Q: The target is an ASCH domain-containing protein from Eubacteriales: MTEIEMWNEYNKINMNAQNYEAWSFGGNTPEMPDFLADLVLRGIKTATASAYPCYLYENAPLPALGGYNIILNTKGEAVCITETLKVYKIPFDQVSEEHAYKEGEFERTLESWRKIHAEIFTKELKCIGKEFTENMIVVCEEFKVVYPIKES

The starting antibody Fv, with each chain numbered sequentially, is: VH: EVQLLESGGGLVQPGGSLRLSCAASGFTFDDYAMSWVRQAPGKGLEWVSAIDDDGDDTYYADSVKGRFTISRDNSKNTLYLQMNSLRAEDTAVYYCVKIIFGWSLLFFLGLGSWGRGTTVTVSS VL: QSVLTQPPSVSEAPGQRVTIACSGSSSNIGSRYVSWYQQLPGKAPTLLIYYDYMRPSGVSDRFSGSKSGTSASLAISGLQSEDEADYYCAALDISSDSIVFGGGTKVTVL

Computed backbone of the complex, before any changes:
Amino acid sequence: MTEIEMWNEYNKINMNAQNYEAWSFGGNTPEMPDFLADLVLRGIKTATASAYPCYLYENAPLPALGGYNIILNTKGEAVCITETLKVYKIPFDQVSEEHAYKEGEFERTLESWRKIHAEIFTKELKCIGKEFTENMIVVCEEFKVVYPIKES
Amino acid sequence: EVQLLESGGGLVQPGGSLRLSCAASGFTFDDYAMSWVRQAPGKGLEWVSAIDDDGDDTYYADSVKGRFTISRDNSKNTLYLQMNSLRAEDTAVYYCVKIIFGWSLLFFLGLGSWGRGTTVTVSS
Amino acid sequence: QSVLTQPPSVSEAPGQRVTIACSGSSSNIGSRYVSWYQQLPGKAPTLLIYYDYMRPSGVSDRFSGSKSGTSASLAISGLQSEDEADYYCAALDISSDSIVFGGGTKVTVL
Repeated sequence: MTEIEMWNEYNKINMNAQNYEAWSFGGNTPEMPDFLADLVLRGIKTATASAYPCYLYENAPLPALGGYNIILNTKGEAVCITETLKVYKIPFDQVSEEHAYKEGEFERTLESWRKIHAEIFTKELKCIGKEFTENMIVVCEEFKVVYPIKES
Repeated sequence: EVQLLESGGGLVQPGGSLRLSCAASGFTFDDYAMSWVRQAPGKGLEWVSAIDDDGDDTYYADSVKGRFTISRDNSKNTLYLQMNSLRAEDTAVYYCVKIIFGWSLLFFLGLGSWGRGTTVTVSS
Repeated sequence: QSVLTQPPSVSEAPGQRVTIACSGSSSNIGSRYVSWYQQLPGKAPTLLIYYDYMRPSGVSDRFSGSKSGTSASLAISGLQSEDEADYYCAALDISSDSIVFGGGTKVTVL
């Protein structure tokens, strides 16, 4: 299913939804986007975190509250649509256990989250000539899957 | 499309040394952690060692710590295993393996592509 | 001795379903993802399942993986003679930072 096909199906259910962004989770291997997209589709991953210095470097806008996102797999196929529920900036060393659990990866603990994301952010910041610090600002985003529809 | 070609196996006496090489192609070698896995004749699979994508972190099974050294040359797309102080129990087919989930053993999802293996025989 | 426990062999008639159990602990299967490997006679292993249930491209949907607690299972439906092989489970063990394998299960097609 293409992103346009999935958006059209969602618009039949929610005619007020006007705009979306389509993207895949970042990663340096093709397995990472598929893994993370599957966690989102299954409702295990309901949050993500990004390095704020990367937004500044790219001159990119922050995620928008209430925004719709079509999550793509490594083949560019649409996996699901999310709605952004919460966006906030916080120092890396103040990210909560609740956020780490919502990220859904591996043990879902703060200890695991910090280890993984220190590695990720170190590599990402090096590419823009910056160093990872534990007080750097991260952009945390929370979301829910709105398509496909889950039965309760 | 992914190819992993091991070499450097052979017959060696106990206490001897060998260096295994694995030539990689068909993927971006620098993006992946790599591993060595071995299989003794008639036995199961045994993990030997892993190395992160940039070579900064290395990991070893207890049975080989202090004797084996994993390394990589990303400019040559080549993984290495230096094996010193070889013992009879090191006799096995040694496989070069690409780790799934990118740059580190600690993010392991599986052992993706496997080489055909190279045979190491430690015998007096 | 393998860290993960598998039955040494299973067998079934063509077209039938077999399952292979893999038992571990909280430091491996209970904390991290399981992968499964097929080794045909005289060949190198190949990946069948990663991330507990994901099939790489080219792996038949006759193969499926599942996990509950510290136990995992591989199922082979529509059993065929070319499925005769040894099958291994694996996971990362977070207490030792090591990949641990099961002892392997020989599947025989009757």

A: The structures and binding effects that follow may be plausible, but all are computed rather than measured.

Q: What does heavy I100R + light I94K, in CDR-H3 and CDR-L3, do in the first round?

A: It is predicted to bind far worse, so the starting design remains the reference, the best so far. Heavy I100 rests against target E31, and light I94 grazes target E107. Positive charges near those glutamates look attractive, but the variant has no reliable pose to show any salt bridge. A nearby opposite charge evidently does not guarantee a gain.

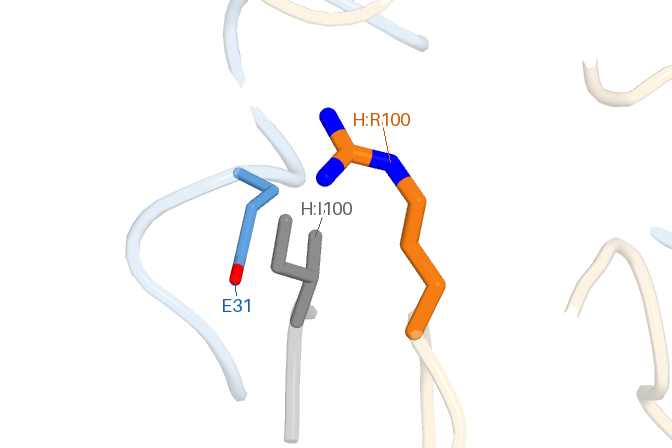
Heavy I100R is shown by target E31, with the old side chain gray, the new one orange and the target blue. These views use one predicted model apiece and draw its polar contacts as dashes; some don't hold up in repeat predictions, and the text doesn't count them.

Q: What about heavy F101Q + light Y53I, in CDR-H3 and CDR-L2?

A: The pair is predicted to destabilize the complex greatly. In the reference, heavy F101 lies on a hydrophobic patch of target M32, F35 and F106, while light Y53 hydrogen-bonds to target D38 and R42. The variant cannot be placed with confidence, but glutamine is probably too polar for that patch, and an isoleucine side chain cannot make those bonds.

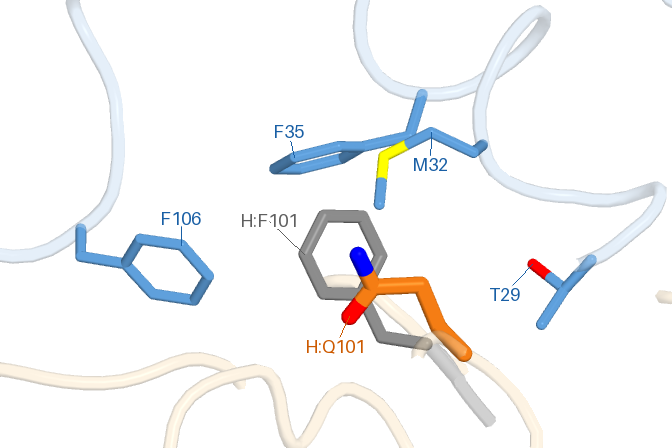
Heavy F101Q appears with target T29, M32, F35 and F106.

Q: How does heavy D31E, in CDR-H1, fare in the pair heavy D31E + light Y53A?

A: Predicted binding is far worse. Heavy D31 sits against target N28, and glutamate keeps its charge while adding length. Alanine at light 53 removes the group that bonds to target D38 and R42. That seems the harsher change, although no dependable pose emerges and either mutation could be responsible.

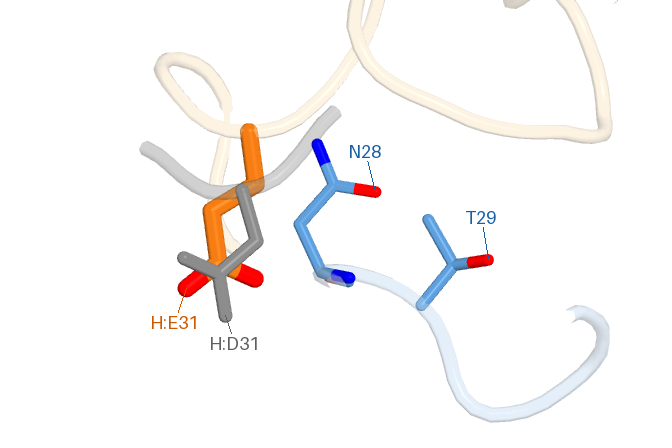
Heavy D31E is drawn beside target N28 and T29.

Q: And heavy L109F + light R32Y, which puts aromatic rings into CDR-H3 and CDR-L1?

A: This variant is also predicted to bind far worse, and its placement is uncertain. Heavy L109 normally touches target F35, while light R32 leans on target F106 and forms a salt bridge with target E107. Tyrosine cannot supply that charge, and the bulkier phenylalanine may crowd its neighbours.

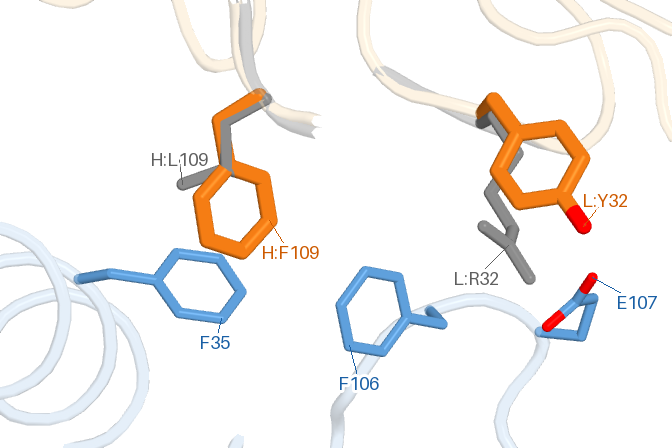
Heavy L109F + light R32Y is laid onto the reference pose, near target F35, F106 and E107.

Q: What happens with heavy L109M + light Y53H?

A: It is predicted to bind about as well as the reference, and is not carried forward. Heavy M109 covers target F35 as leucine does. Light H53 keeps the hydrogen bonds to target D38 and R42, though of the two it packs only against the arginine. Both replacements preserve the original kind of interaction, which probably explains the tolerance.

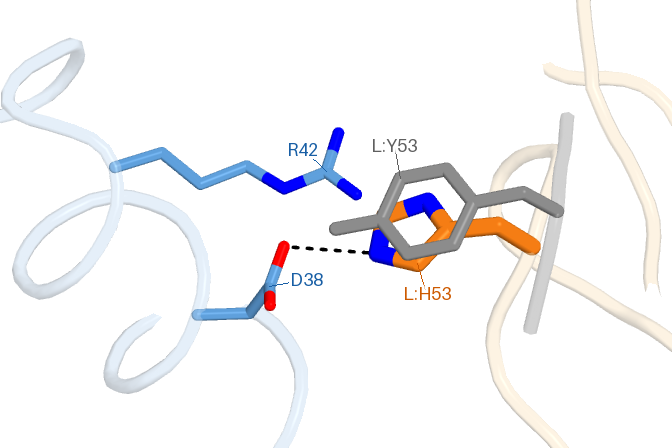
Light Y53H is shown with target D38 and R42.

Q: What comes of heavy Y32G + L106W, in CDR-H1 and CDR-H3?

A: The mutations are predicted to destabilize the complex. Glycine gives up heavy Y32's contact with target T29 and its hydrogen bond to target E31, while heavy W106 meets target K115 as leucine does. The pose shifts: heavy F101 leaves target F35, and heavy W103 leaves target N28 and M32. New contacts, such as light Y50 with target E31, apparently do not compensate.

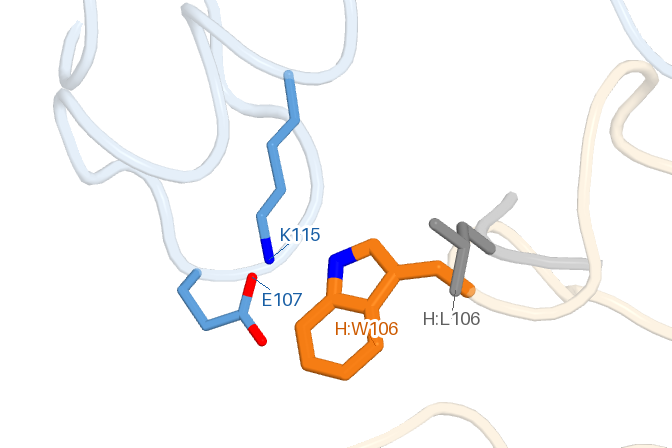
Heavy L106W appears beside target E107 and K115.

Q: How about heavy F101K + W103Q, both in CDR-H3?

A: Far worse binding is predicted, with no trustworthy pose. In the reference, heavy F101 covers the patch around target M32, and heavy W103 spans target N28, M32, I120 and K123. Swapping both rings for charged or polar groups likely forfeits much of the buried hydrophobic surface.

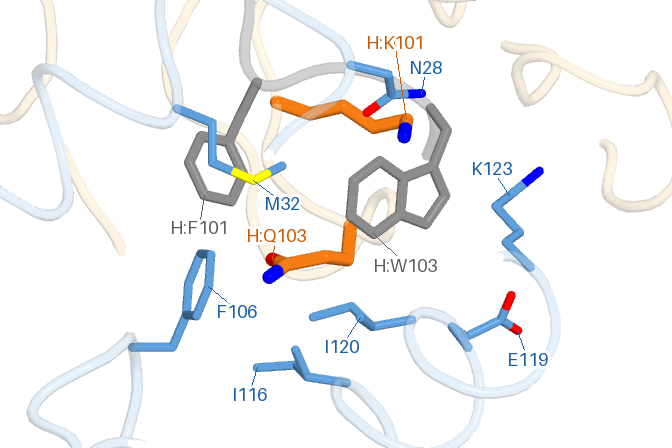
Heavy F101K + W103Q is overlaid on the reference pose, with target N28, M32, F106, I116, E119, I120 and K123.

Q: What does heavy D53Y + light S31N do, in CDR-H2 and CDR-L1?

A: It is predicted to destabilize the complex severely. Heavy D53 forms a salt bridge with target K123, whereas light S31 only brushes target F106 and E107. Losing the charge pair is a plausible cause, but the variant's pose is unresolved and the asparagine may contribute.

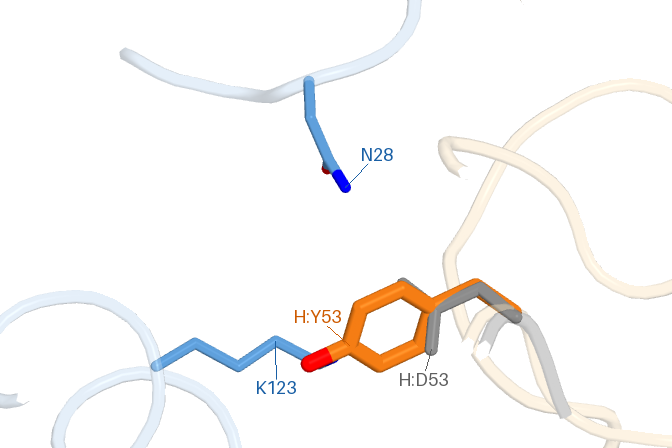
Heavy D53Y is laid onto the reference pose beside target N28 and K123.

Q: What is the result for heavy F101M + light R32L?

A: This pair is predicted to bind far worse, and it finds no convincing pose. Methionine keeps heavy 101 hydrophobic, as the patch at target M32 and F35 seems to require. Leucine at light 32 cannot form the salt bridge to target E107. This round alone cannot separate their effects.

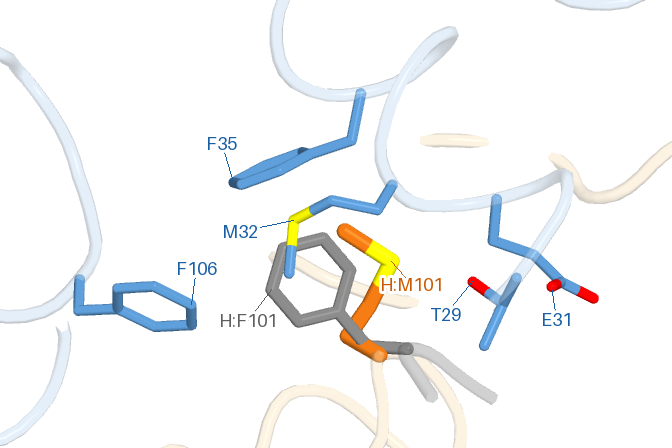
Heavy F101M is drawn among target T29, E31, M32, F35 and F106.

Q: And heavy D54E + D57S, both in CDR-H2?

A: The variant is predicted to bind better and becomes the reference. Heavy D54 scarcely reaches target K123, but glutamate, one carbon longer, forms a salt bridge with it. Heavy D57 sits near the equally negative target E119, and serine removes that charge without making a lasting contact. Elsewhere, heavy F101 gains contact with target E31, and heavy F107 loses target E119. Added attraction and relieved repulsion may both help.

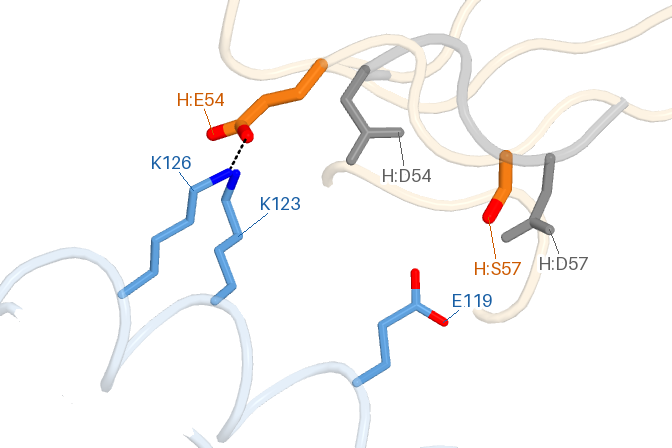
Heavy D54E + D57S is shown with target E119, K123 and K126.

Q: On that background, what does heavy F101E + W103F do?

A: A large destabilization of the complex is predicted. Heavy F101 packs against target E31, M32 and F35, but glutamate only skims target T29 and M32, probably because a hydrophobic patch with an acidic edge disfavors it. Heavy F103 keeps target I120 and K123 but trades target M32 for E119. The antibody shifts, and heavy Y32 loses its hydrogen bond to target E31.

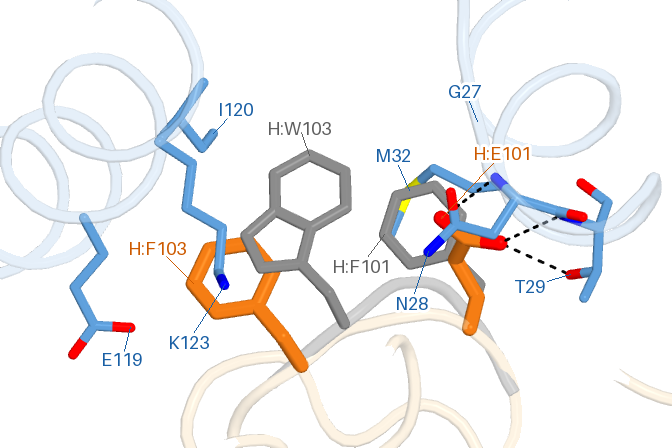
Heavy F101E + W103F appears with target G27, N28, T29, M32, E119, I120 and K123.

Q: How does heavy G102R + light Y33W fare, in CDR-H3 and CDR-L1?

A: It is predicted to bind far worse. Heavy G102 lies at the edge of contact with target T29. Light Y33 rests on target F35 and F106 and hydrogen-bonds to the latter's backbone. With no reliable pose, the cause is conjecture: arginine may not fit the loop, and tryptophan adds bulk while dropping the hydroxyl.

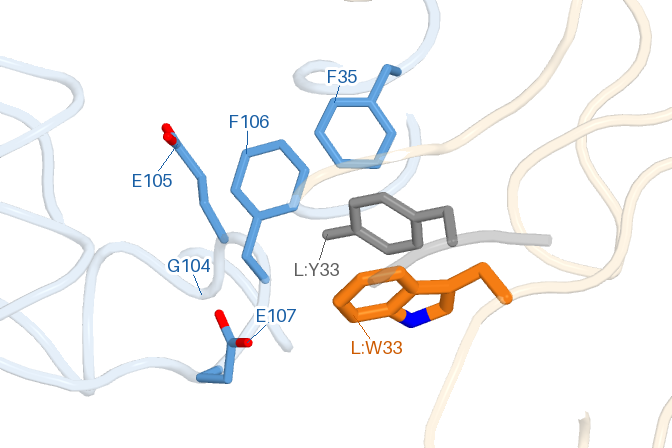
Light Y33W is shown near target F35, G104, E105, F106 and E107.

Q: What about heavy Y32L + G102A?

A: Again, predicted binding is far worse and the placement unclear. Leucine cannot reproduce heavy Y32's hydrogen bond to target E31. At heavy 102, near target T29, even a methyl group might disturb a backbone shape that glycine allows, though its effect is not isolated.

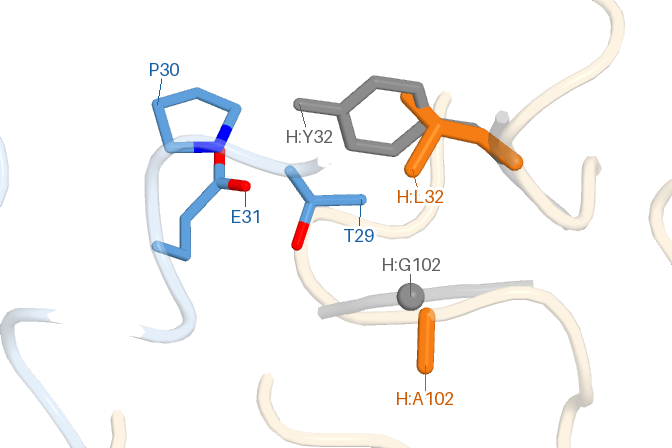
Heavy Y32L + G102A is superimposed on the reference pose by target T29, P30 and E31.

Q: What follows from heavy F107H + light Y53F, in CDR-H3 and CDR-L2?

A: The design is predicted to bind worse. Heavy H107 keeps target F106 and I116 and adds a hydrogen bond to target E107, but loses target I120. Light F53 touches target R42 and I44, without tyrosine's hydrogen bonds to target D38 and R42. The pose moves, bringing some new contacts but separating heavy F101 from target M32, heavy W103 from target K123 and heavy L106 from target K115. The losses seem to outweigh the gains.

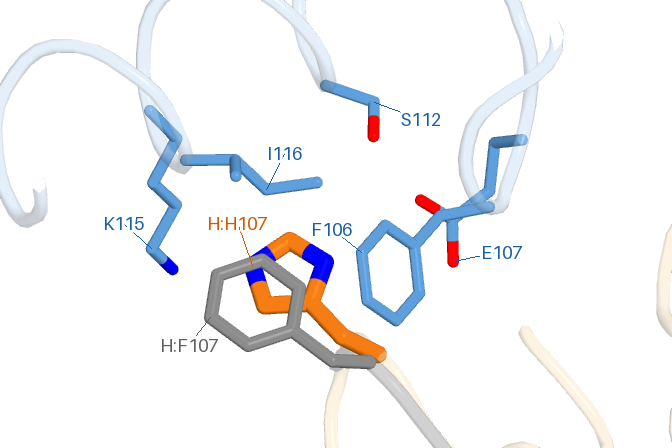
Heavy F107H is shown with target F106, E107, S112, K115 and I116, the old binder laid onto the new pose.

Q: And light Y33F + Y51E, in CDR-L1 and CDR-L2?

A: Together they are predicted to destabilize the complex greatly, leaving no credible pose. Light Y51 lies across target F35, D38 and L39 and hydrogen-bonds to target D38 and R42. Glutamate sacrifices the ring and may repel that aspartate. Phenylalanine at light 33 lacks the hydroxyl that presumably bonds to the backbone of target F106.

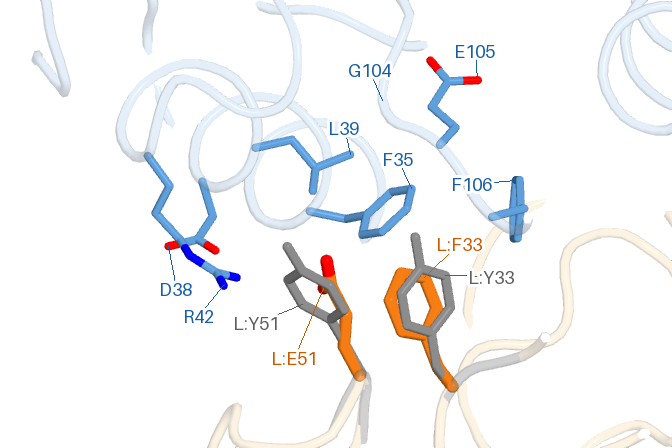
Light Y33F + Y51E is laid onto the reference pose, with target residues including F35, D38, L39, R42 and F106.

Q: What does heavy G102D + light Y51W give?

A: Binding is predicted to be far worse. Aspartate puts bulk and charge where glycine just grazes target T29. Tryptophan remains aromatic but may not match light Y51's bonding geometry at target D38 and R42. The modelled pose is too uncertain to confirm either idea.

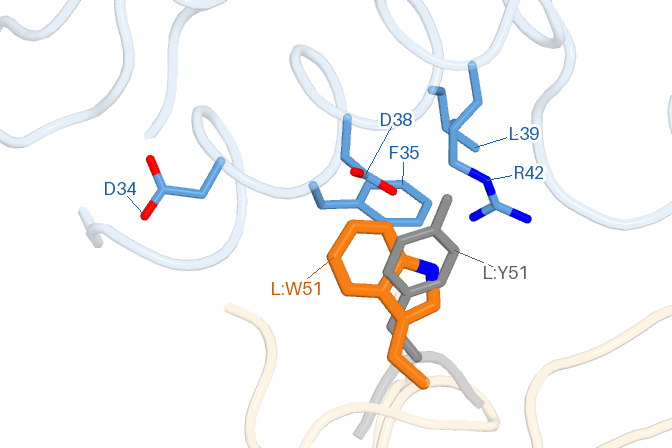
Light Y51W appears beside target D34, F35, D38, L39 and R42.

Q: How does heavy F101M + L106T turn out?

A: It is predicted to stabilize the complex and becomes the reference. Heavy M101 retains the contacts with target E31, M32 and F35. Where leucine touches only target K115, heavy T106 also reaches target I116 and E119, hydrogen-bonding to the glutamate. Heavy F107 gains target M32 and E119. Neither mutation can take sole credit, but methionine's fit here suggests that light R32L was the problem in their earlier pairing, albeit on a different background.

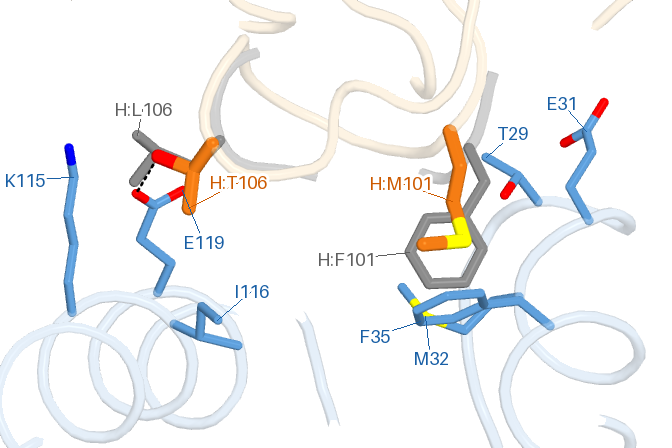
Heavy F101M + L106T is drawn with target T29, E31, M32, F35, K115, I116 and E119.

Q: Which design is best overall?

A: The one carrying heavy D54E + D57S + F101M + L106T. It is predicted to bind far better than the start, with moderate confidence in the modelled interface. Its sequence is: VH: EVQLLESGGGLVQPGGSLRLSCAASGFTFDDYAMSWVRQAPGKGLEWVSAIDDEGDSTYYADSVKGRFTISRDNSKNTLYLQMNSLRAEDTAVYYCVKIIMGWSLTFFLGLGSWGRGTTVTVSS VL: QSVLTQPPSVSEAPGQRVTIACSGSSSNIGSRYVSWYQQLPGKAPTLLIYYDYMRPSGVSDRFSGSKSGTSASLAISGLQSEDEADYYCAALDISSDSIVFGGGTKVTVL

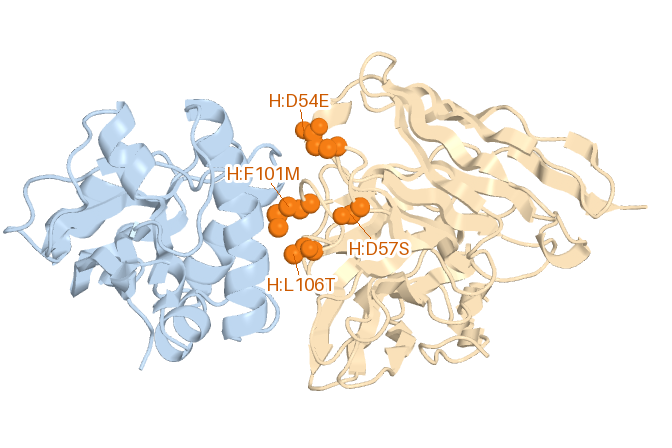
The final complex has the target in pale blue and the binder in pale orange, with changed side chains as orange spheres.

Q: What does this target want from a binder?

A: The predictions favor a hydrophobic CDR-H3 core against target M32, F35, F106, I116 and I120. That means methionine or phenylalanine at heavy 101, tryptophan at heavy 103, phenylalanine at heavy 107, and leucine or methionine at heavy 109.

Around it, they favor matched charges: heavy D53 and E54 at target K123, light R32 at target E107, and a neutral residue at heavy 57. They also favor hydrogen bonds from heavy Y32 to target E31, heavy T106 to target E119, and light Y33 to the backbone of target F106. Light Y51, with tyrosine or histidine at light 53, suits target D38 and R42.

They disfavor polar or charged replacements in the core, loss of those surrounding bonds, and any tested replacement of heavy G102. Because the mutations all come in pairs, these single-position preferences remain inferences.